# Nanobody variants against bacterial acylphosphatase

The target, acylphosphatase: MNQRARIIVKGIVQGVYFRDSTRRKAVDLHVTGIVRNRPDGTVEIVCEGPEEAIKGLIEWCGHGPRGAFVEGLEITWGTCTAEFRDFRIVY

The starting nanobody (both chains are numbered sequentially): EVQLVESGGGVVQPGGSLRLSCAASGFNPPILFSYWYRQAAGIERELIASISDSGVTRYADSVKGRFTISRDNSENTMYLQMNSLRAEDTGLYYCVKMIPTGDSGNHYIYKGHWGQGTLVTVSS

Here is the predicted structure of the unmutated complex.
């Protein structure tokens, strides 16, 4: 059963290839959704897929790519809307 | 107050073994993400191992097959067994945990907590 999560990644997470790395990980996990930089310096992910796949993505977001320094995560779970067909970087 | 204390570091010859421990206190443990990082002099810190709340482990390629992350049933102590140590494994090893600071139904907030580190030196 597919679920939905919104993940806010806090720390030194912009300008370190976080978005591209997230897209690659999400594709590997078969998770759909989006990732974007927010004006407050965080990275926002909205994703849908099996719960265990989303948990895998959350675990990866806890450390991110080599240049990132993740200080915290904010996770909101919700009902899958099936609105995504792939995983994309959004501006 | 959350505290993470690493221990078990020391000086060891190449090919030797060490077991690092991370004792955690000051929290009630719901869901945790736990990591070992290392930092060699002049280099950015490197994630070397992680363990999820369901027990799934992951390793950096540089340590795969030589290092094993584990934890006890209480989830208050995490371990890193390091075998076949090499000179390039020298560094300061940190225990890191993503620990909840609040939740509200379907909304969870986690903050990363870092220990002070334990030094591992691999030299002949």

All structures and binding effects here are computed rather than measured, and they may be mistaken.

## Round 1

Q: I'm worried Y35→N/N106→W might wreck the nanobody's binding. Should I be?

A: Yes, binding is predicted to worsen against the starting design, our baseline. In CDR1, Y35 rests on the target's helical G62 and H63, while the shorter asparagine finds no stable partner. In CDR3, W106 keeps backbone pairing and packing with target W77 but loses asparagine's side-chain hydrogen bond. This round alone cannot apportion the blame.

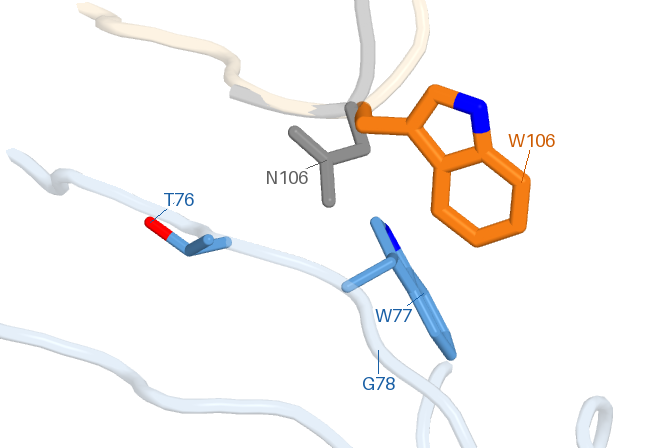
N106→W near target T76, W77 and G78, with the old side chain gray, the new one orange and target residues blue. Throughout, dashed lines are the polar contacts of just the one model drawn; the text goes by what most predictions agree on, which may be fewer bonds.

## Round 2

Q: I'm thinking about N106→L for the binder. Worth it?

A: Not for binding; no change is expected. Leucine gives up the side-chain hydrogen bond to target W77's backbone but still lies against that residue, and the backbones stay paired. The lost bond seems dispensable.

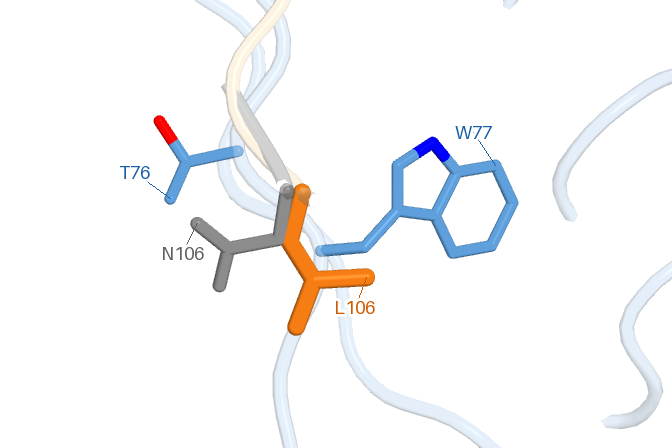
N106→L beside target T76 and W77.

## Round 3

Q: Does N106→W alone retain, exceed or fall short of the baseline's binding?

A: It is predicted to retain it. Backbone pairing with target W77 survives, though the side-chain bond and packing go. This points to Y35→N as the likely cause of the loss in round 1.

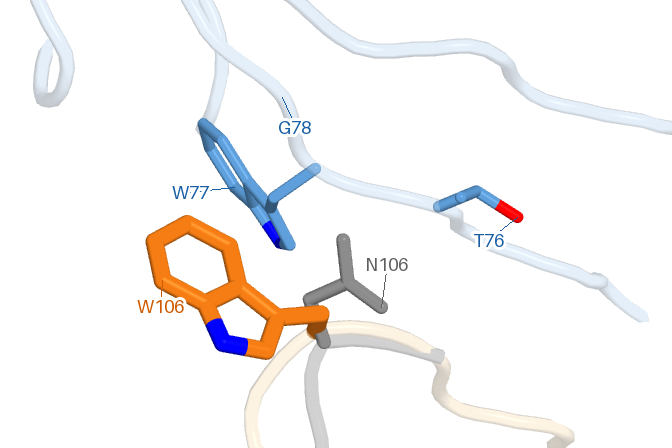
N106→W beside target T76, W77 and G78.

## Round 4

Q: How does the V56→R variant bind compared with the baseline?

A: About equally, in the model. Neither valine nor arginine at this CDR2 position holds a lasting contact with the target, so the added charge probably has little to act on.

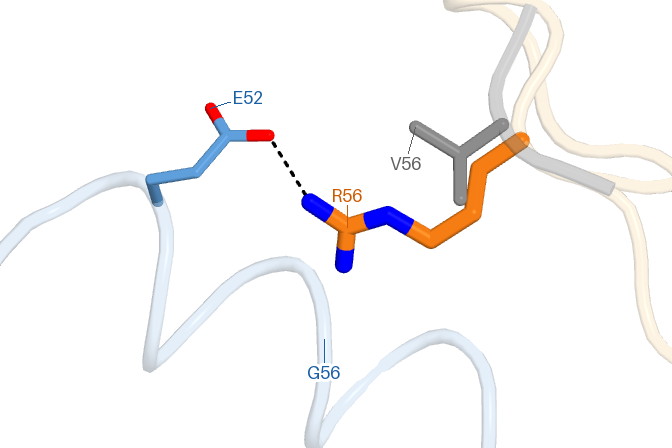
V56→R with target E52 and G56.

## Round 5

Q: Should I worry that Y110→D might wreck binding?

A: Yes, binding is predicted to worsen sharply. Y110 in CDR3 pairs its backbone with L73 of a target strand and lays its ring on target I75. With aspartate, the complex cannot be placed reliably, so its contacts are unknown. A short, charged group is plausibly a poor cover for that hydrophobic surface.

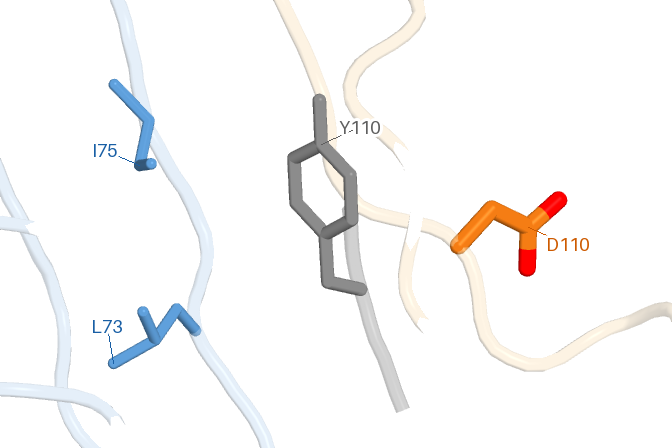
Y110→D with target L73 and I75.

## Round 6

Q: Is H107→R worth making?

A: Not for binding, which is expected to stay level. H107 in CDR3 hydrogen-bonds to target E74 and T76. Arginine trades those bonds for a salt bridge to E74 and still leans against it, apparently an even exchange.

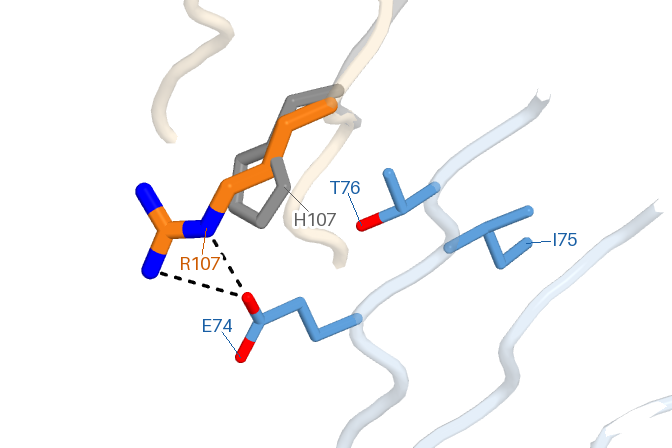
H107→R beside target E74, I75 and T76.

## Round 7

Q: Does R58→W retain, exceed or fall short of the baseline's binding?

A: It retains it, by prediction. R58 in CDR2 sits near another positive charge, target K25. Tryptophan removes that repulsion and settles against target H63. The swap looks helpful, and the contacts do not explain why it brings no gain.

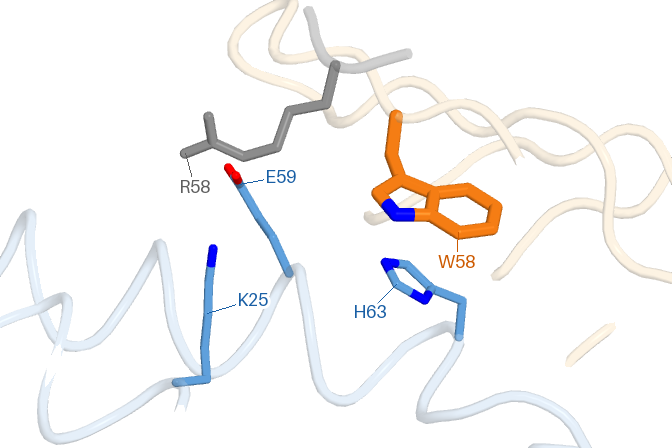
R58→W among target K25, E59 and H63.

## Round 8

Q: How does S54→D/D103→S bind compared with the baseline?

A: It is predicted to bind more tightly and becomes the new baseline. In CDR2, S54 has no regular partner, whereas aspartate forms a salt bridge with K55 on the target helix, despite the nearby negative charge of target E52. Position 103 in CDR3 makes no lasting contact either way. The bridge is a plausible cause, but neither mutation is tested alone.

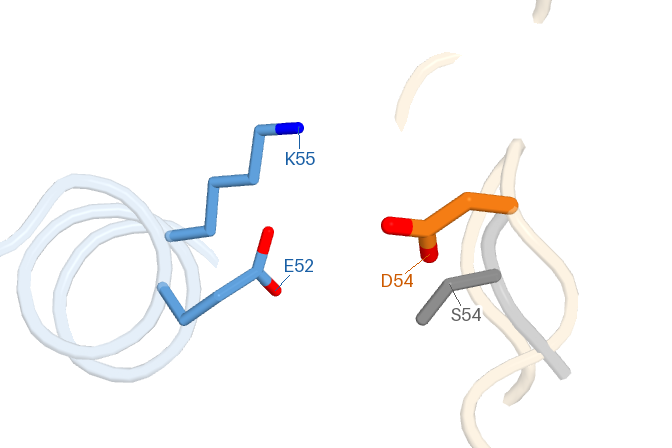
S54→D with target E52 and K55.

## Round 9

Q: I'm worried M98→Q/I109→Y might spoil binding. Should I be?

A: Yes, weaker binding is predicted. Both positions lie in CDR3. Methionine's packing against target G62 gives way to a hydrogen bond from glutamine to that backbone. Y109 touches target E74 as isoleucine does, but binder H107 loses its hold on E74. Either the more polar residue at 98 or the bulkier one at 109 could be responsible.

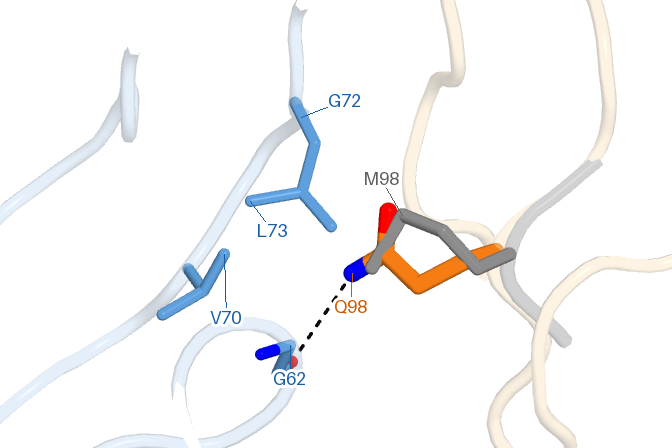
M98→Q among target G62, V70, G72 and L73.

## Round 10

Q: I'm considering Y110→R. Worth it?

A: Probably not; binding is predicted to fall steeply. The backbone still pairs with target L73, but the packing on target I75 disappears, and binder I109 leaves target E74. Both charges now fare badly here, suggesting that I75 needs a nonpolar partner.

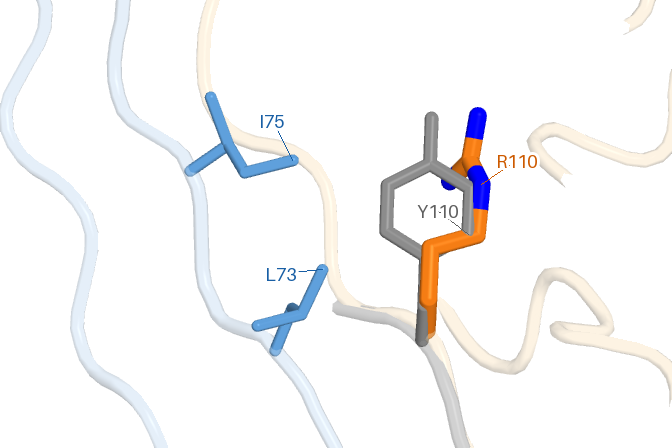
Y110→R beside target L73 and I75.

## Round 11

Q: Does S50→D/G112→N match, exceed or fall short of the baseline's binding?

A: It is predicted to fall short. S50 in CDR2 hydrogen-bonds to target E59, whereas aspartate, presumably repelled by that acid, only grazes target H63. Binder D54's salt bridge also goes. In CDR3, N112 keeps glycine's backbone pairing with target E71 and adds a hydrogen bond to target V70's backbone. The losses cluster on the helix side, though neither mutation is isolated.

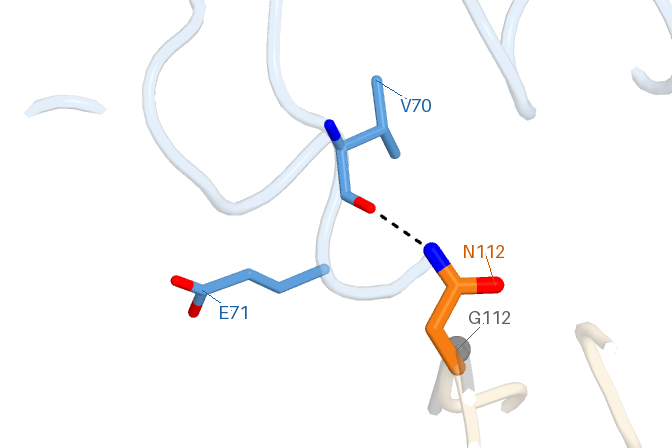
G112→N beside target V70 and E71.

## Round 12

Q: How does Y110→I bind relative to the baseline?

A: More weakly, in the model. Isoleucine keeps the backbone pairing and nestles against target L73 and I75, but contacts elsewhere with target K55, G62 and E74 are lost. The drop is smaller than with either charged residue, so hydrophobicity seems to replace part of what tyrosine's broad ring offers.

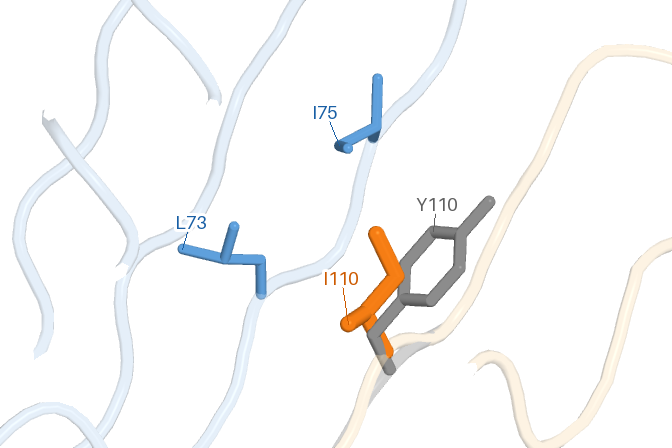
Y110→I beside target L73 and I75.

## Round 13

Q: Should I be concerned that Y35→K might damage binding?

A: Yes, binding is predicted to decline. In this baseline, tyrosine spans target E59, G62 and H63 and hydrogen-bonds to E59's backbone. Lysine still reaches H63 and bonds to G62's backbone instead, while binder F33 slips off target I58. A flexible chain probably cannot cover the helix as the ring does.

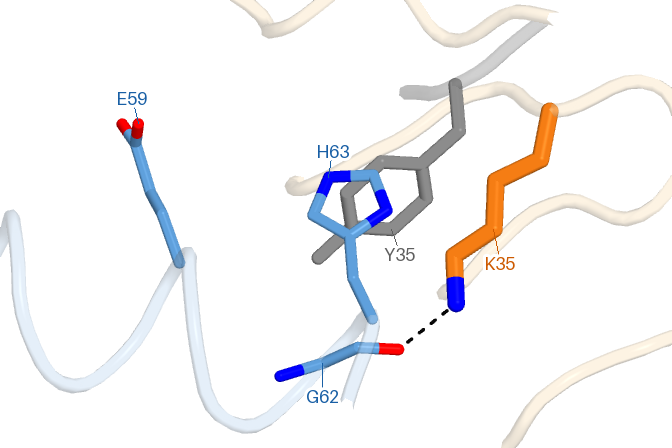
Y35→K with target E59, G62 and H63.

## Round 14

Q: Would Y35→L be worthwhile?

A: Probably not; binding is expected to fall. Leucine, like asparagine, makes no persistent target contact, and binder F33 again leaves target I58. Hydrophobicity alone appears insufficient without tyrosine's reach, flat face and hydroxyl.

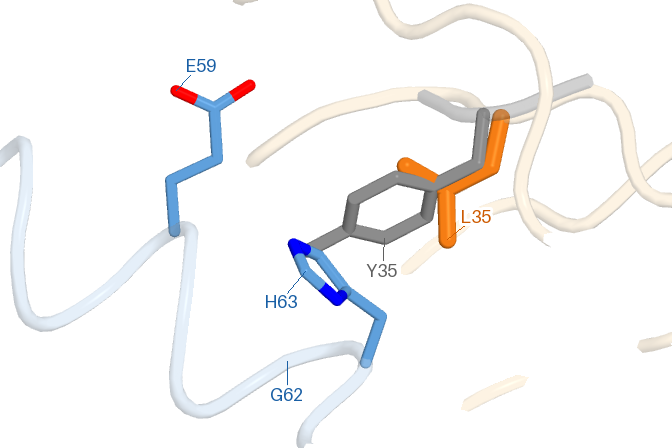
Y35→L with target E59, G62 and H63.

## Round 15

Q: Does R58→N/N106→G retain, exceed or fall short of the baseline's binding?

A: It is expected to retain it. Here R58 has both a salt bridge to target E59 and an unfavorable neighbor in target K25. Asparagine, which only brushes E59, sheds both, and the effects may cancel. G106 loses packing on target W77 but keeps the backbone pairing, which needs no side chain.

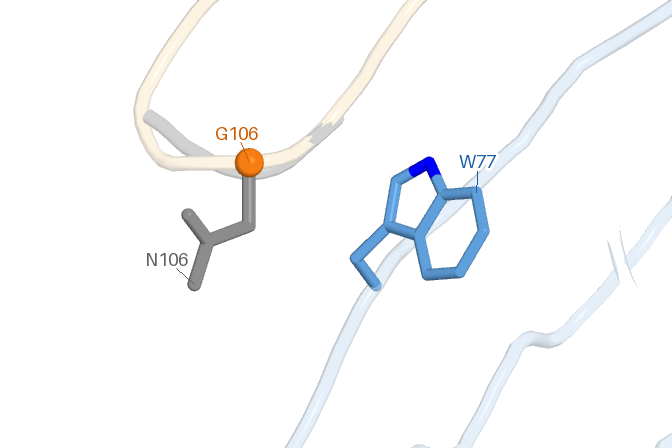
N106→G beside target W77.

## Round 16

Q: How does L32→I/M98→G bind compared with the baseline?

A: It is predicted to bind more weakly. L32 in CDR1 touches target I58, and M98 touches target G62, but neither replacement stays in contact. Binder F33 also shifts from target I58 and E59 to G62. Thinner nonpolar packing along the helix is a likely cause, with each mutation's share unknown.

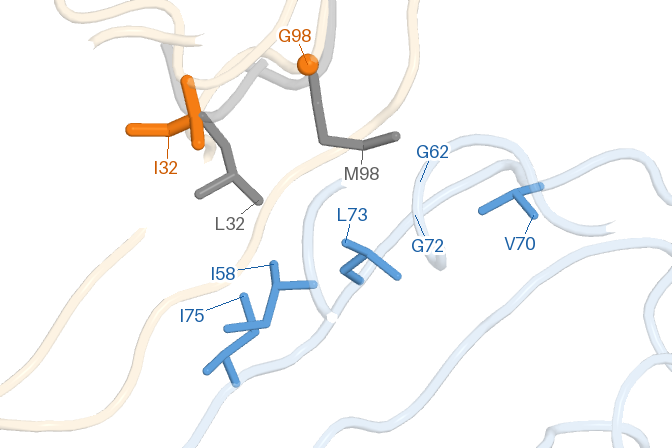
L32→I/M98→G with target I58, G62, V70, G72, L73 and I75.

## Round 17

Q: I'm worried G112→I might wreck binding. Should I be?

A: No, a large gain is predicted, and this variant becomes the baseline. Isoleucine preserves the backbone pairing with target E71 and adds packing against target V70 and E71, probably filling space that glycine leaves empty. Elsewhere, binder D53 gains a salt bridge to target K55, binder F33 meets that lysine, and binder M98 moves from target G62 to I58.

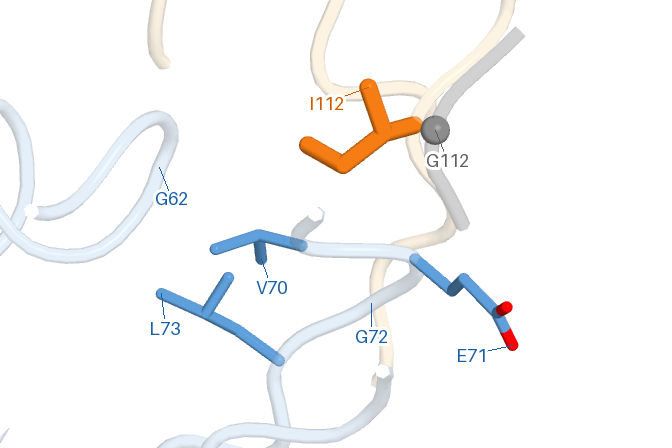
G112→I among target G62, V70, E71, G72 and L73.

## Round 18

Q: I'm thinking about H107→L/I112→H. Worth it?

A: Probably not; a large fall in binding is predicted. L107 still touches target E74 but cannot hydrogen-bond to it or to target T76. H112 keeps the backbone pairing and target V70 contact, and bonds to the backbones of target G62 and V70, yet loses packing on target E71. Binder Y35 also lets go of target E59. Polar bonds may be a poor substitute for isoleucine's fit, although L107 could contribute too.

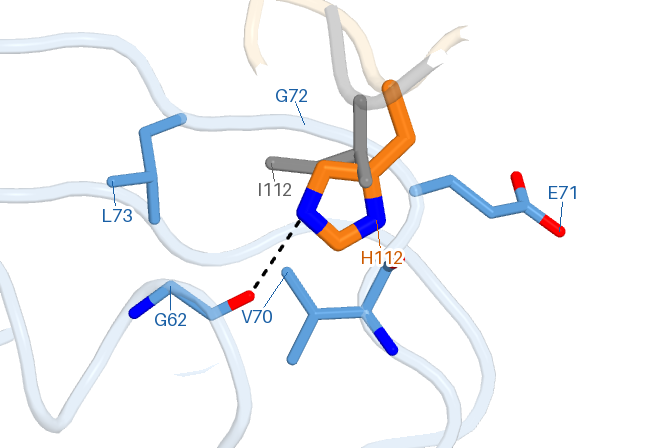
I112→H among target G62, V70, E71, G72 and L73.

## What the target wants

The best design carries S54→D/D103→S/G112→I and is predicted to bind far better than the start: EVQLVESGGGVVQPGGSLRLSCAASGFNPPILFSYWYRQAAGIERELIASISDDGVTRYADSVKGRFTISRDNSENTMYLQMNSLRAEDTGLYYCVKMIPTGSSGNHYIYKIHWGQGTLVTVSS

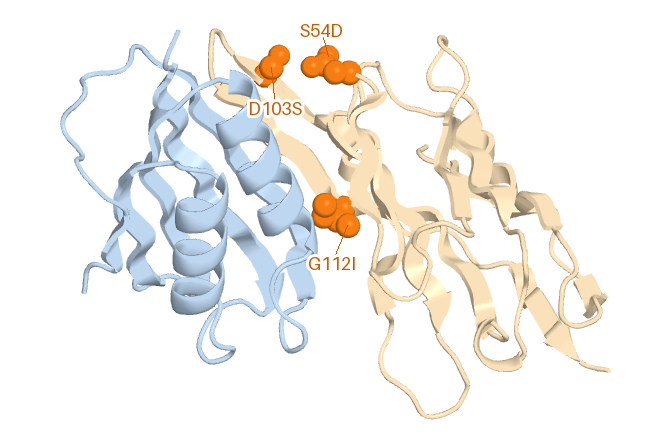
The whole final complex, with the target pale blue, the binder pale orange and the side chains of S54→D/D103→S/G112→I as orange spheres.

The predictions favor a CDR3 that runs alongside the target strand, pairing the backbones of binder 106, 108, 110 and 112 with target W77, I75, L73 and E71. On that scaffold they prefer tyrosine at 110, covering target I75, and isoleucine at 112, against target V70 and E71. Binder Y108 and W114 add aromatic packing on target W77 and F69, though neither is varied.

Along the target helix, they favor tyrosine at binder 35. Paired mutations suggest, less firmly, keeping binder L32 and M98 for nonpolar packing, S50 as a small hydrogen-bond donor to target E59, and an acid at 54 near target K55.

The substitutions tried at binder 56, 58 and 106 appear tolerated, as does arginine at 107. The predictions argue against charge at 110, against losing the ring at 35 or 110 and, more tentatively, against polar side chains at 98 or 112 and an acid at 50.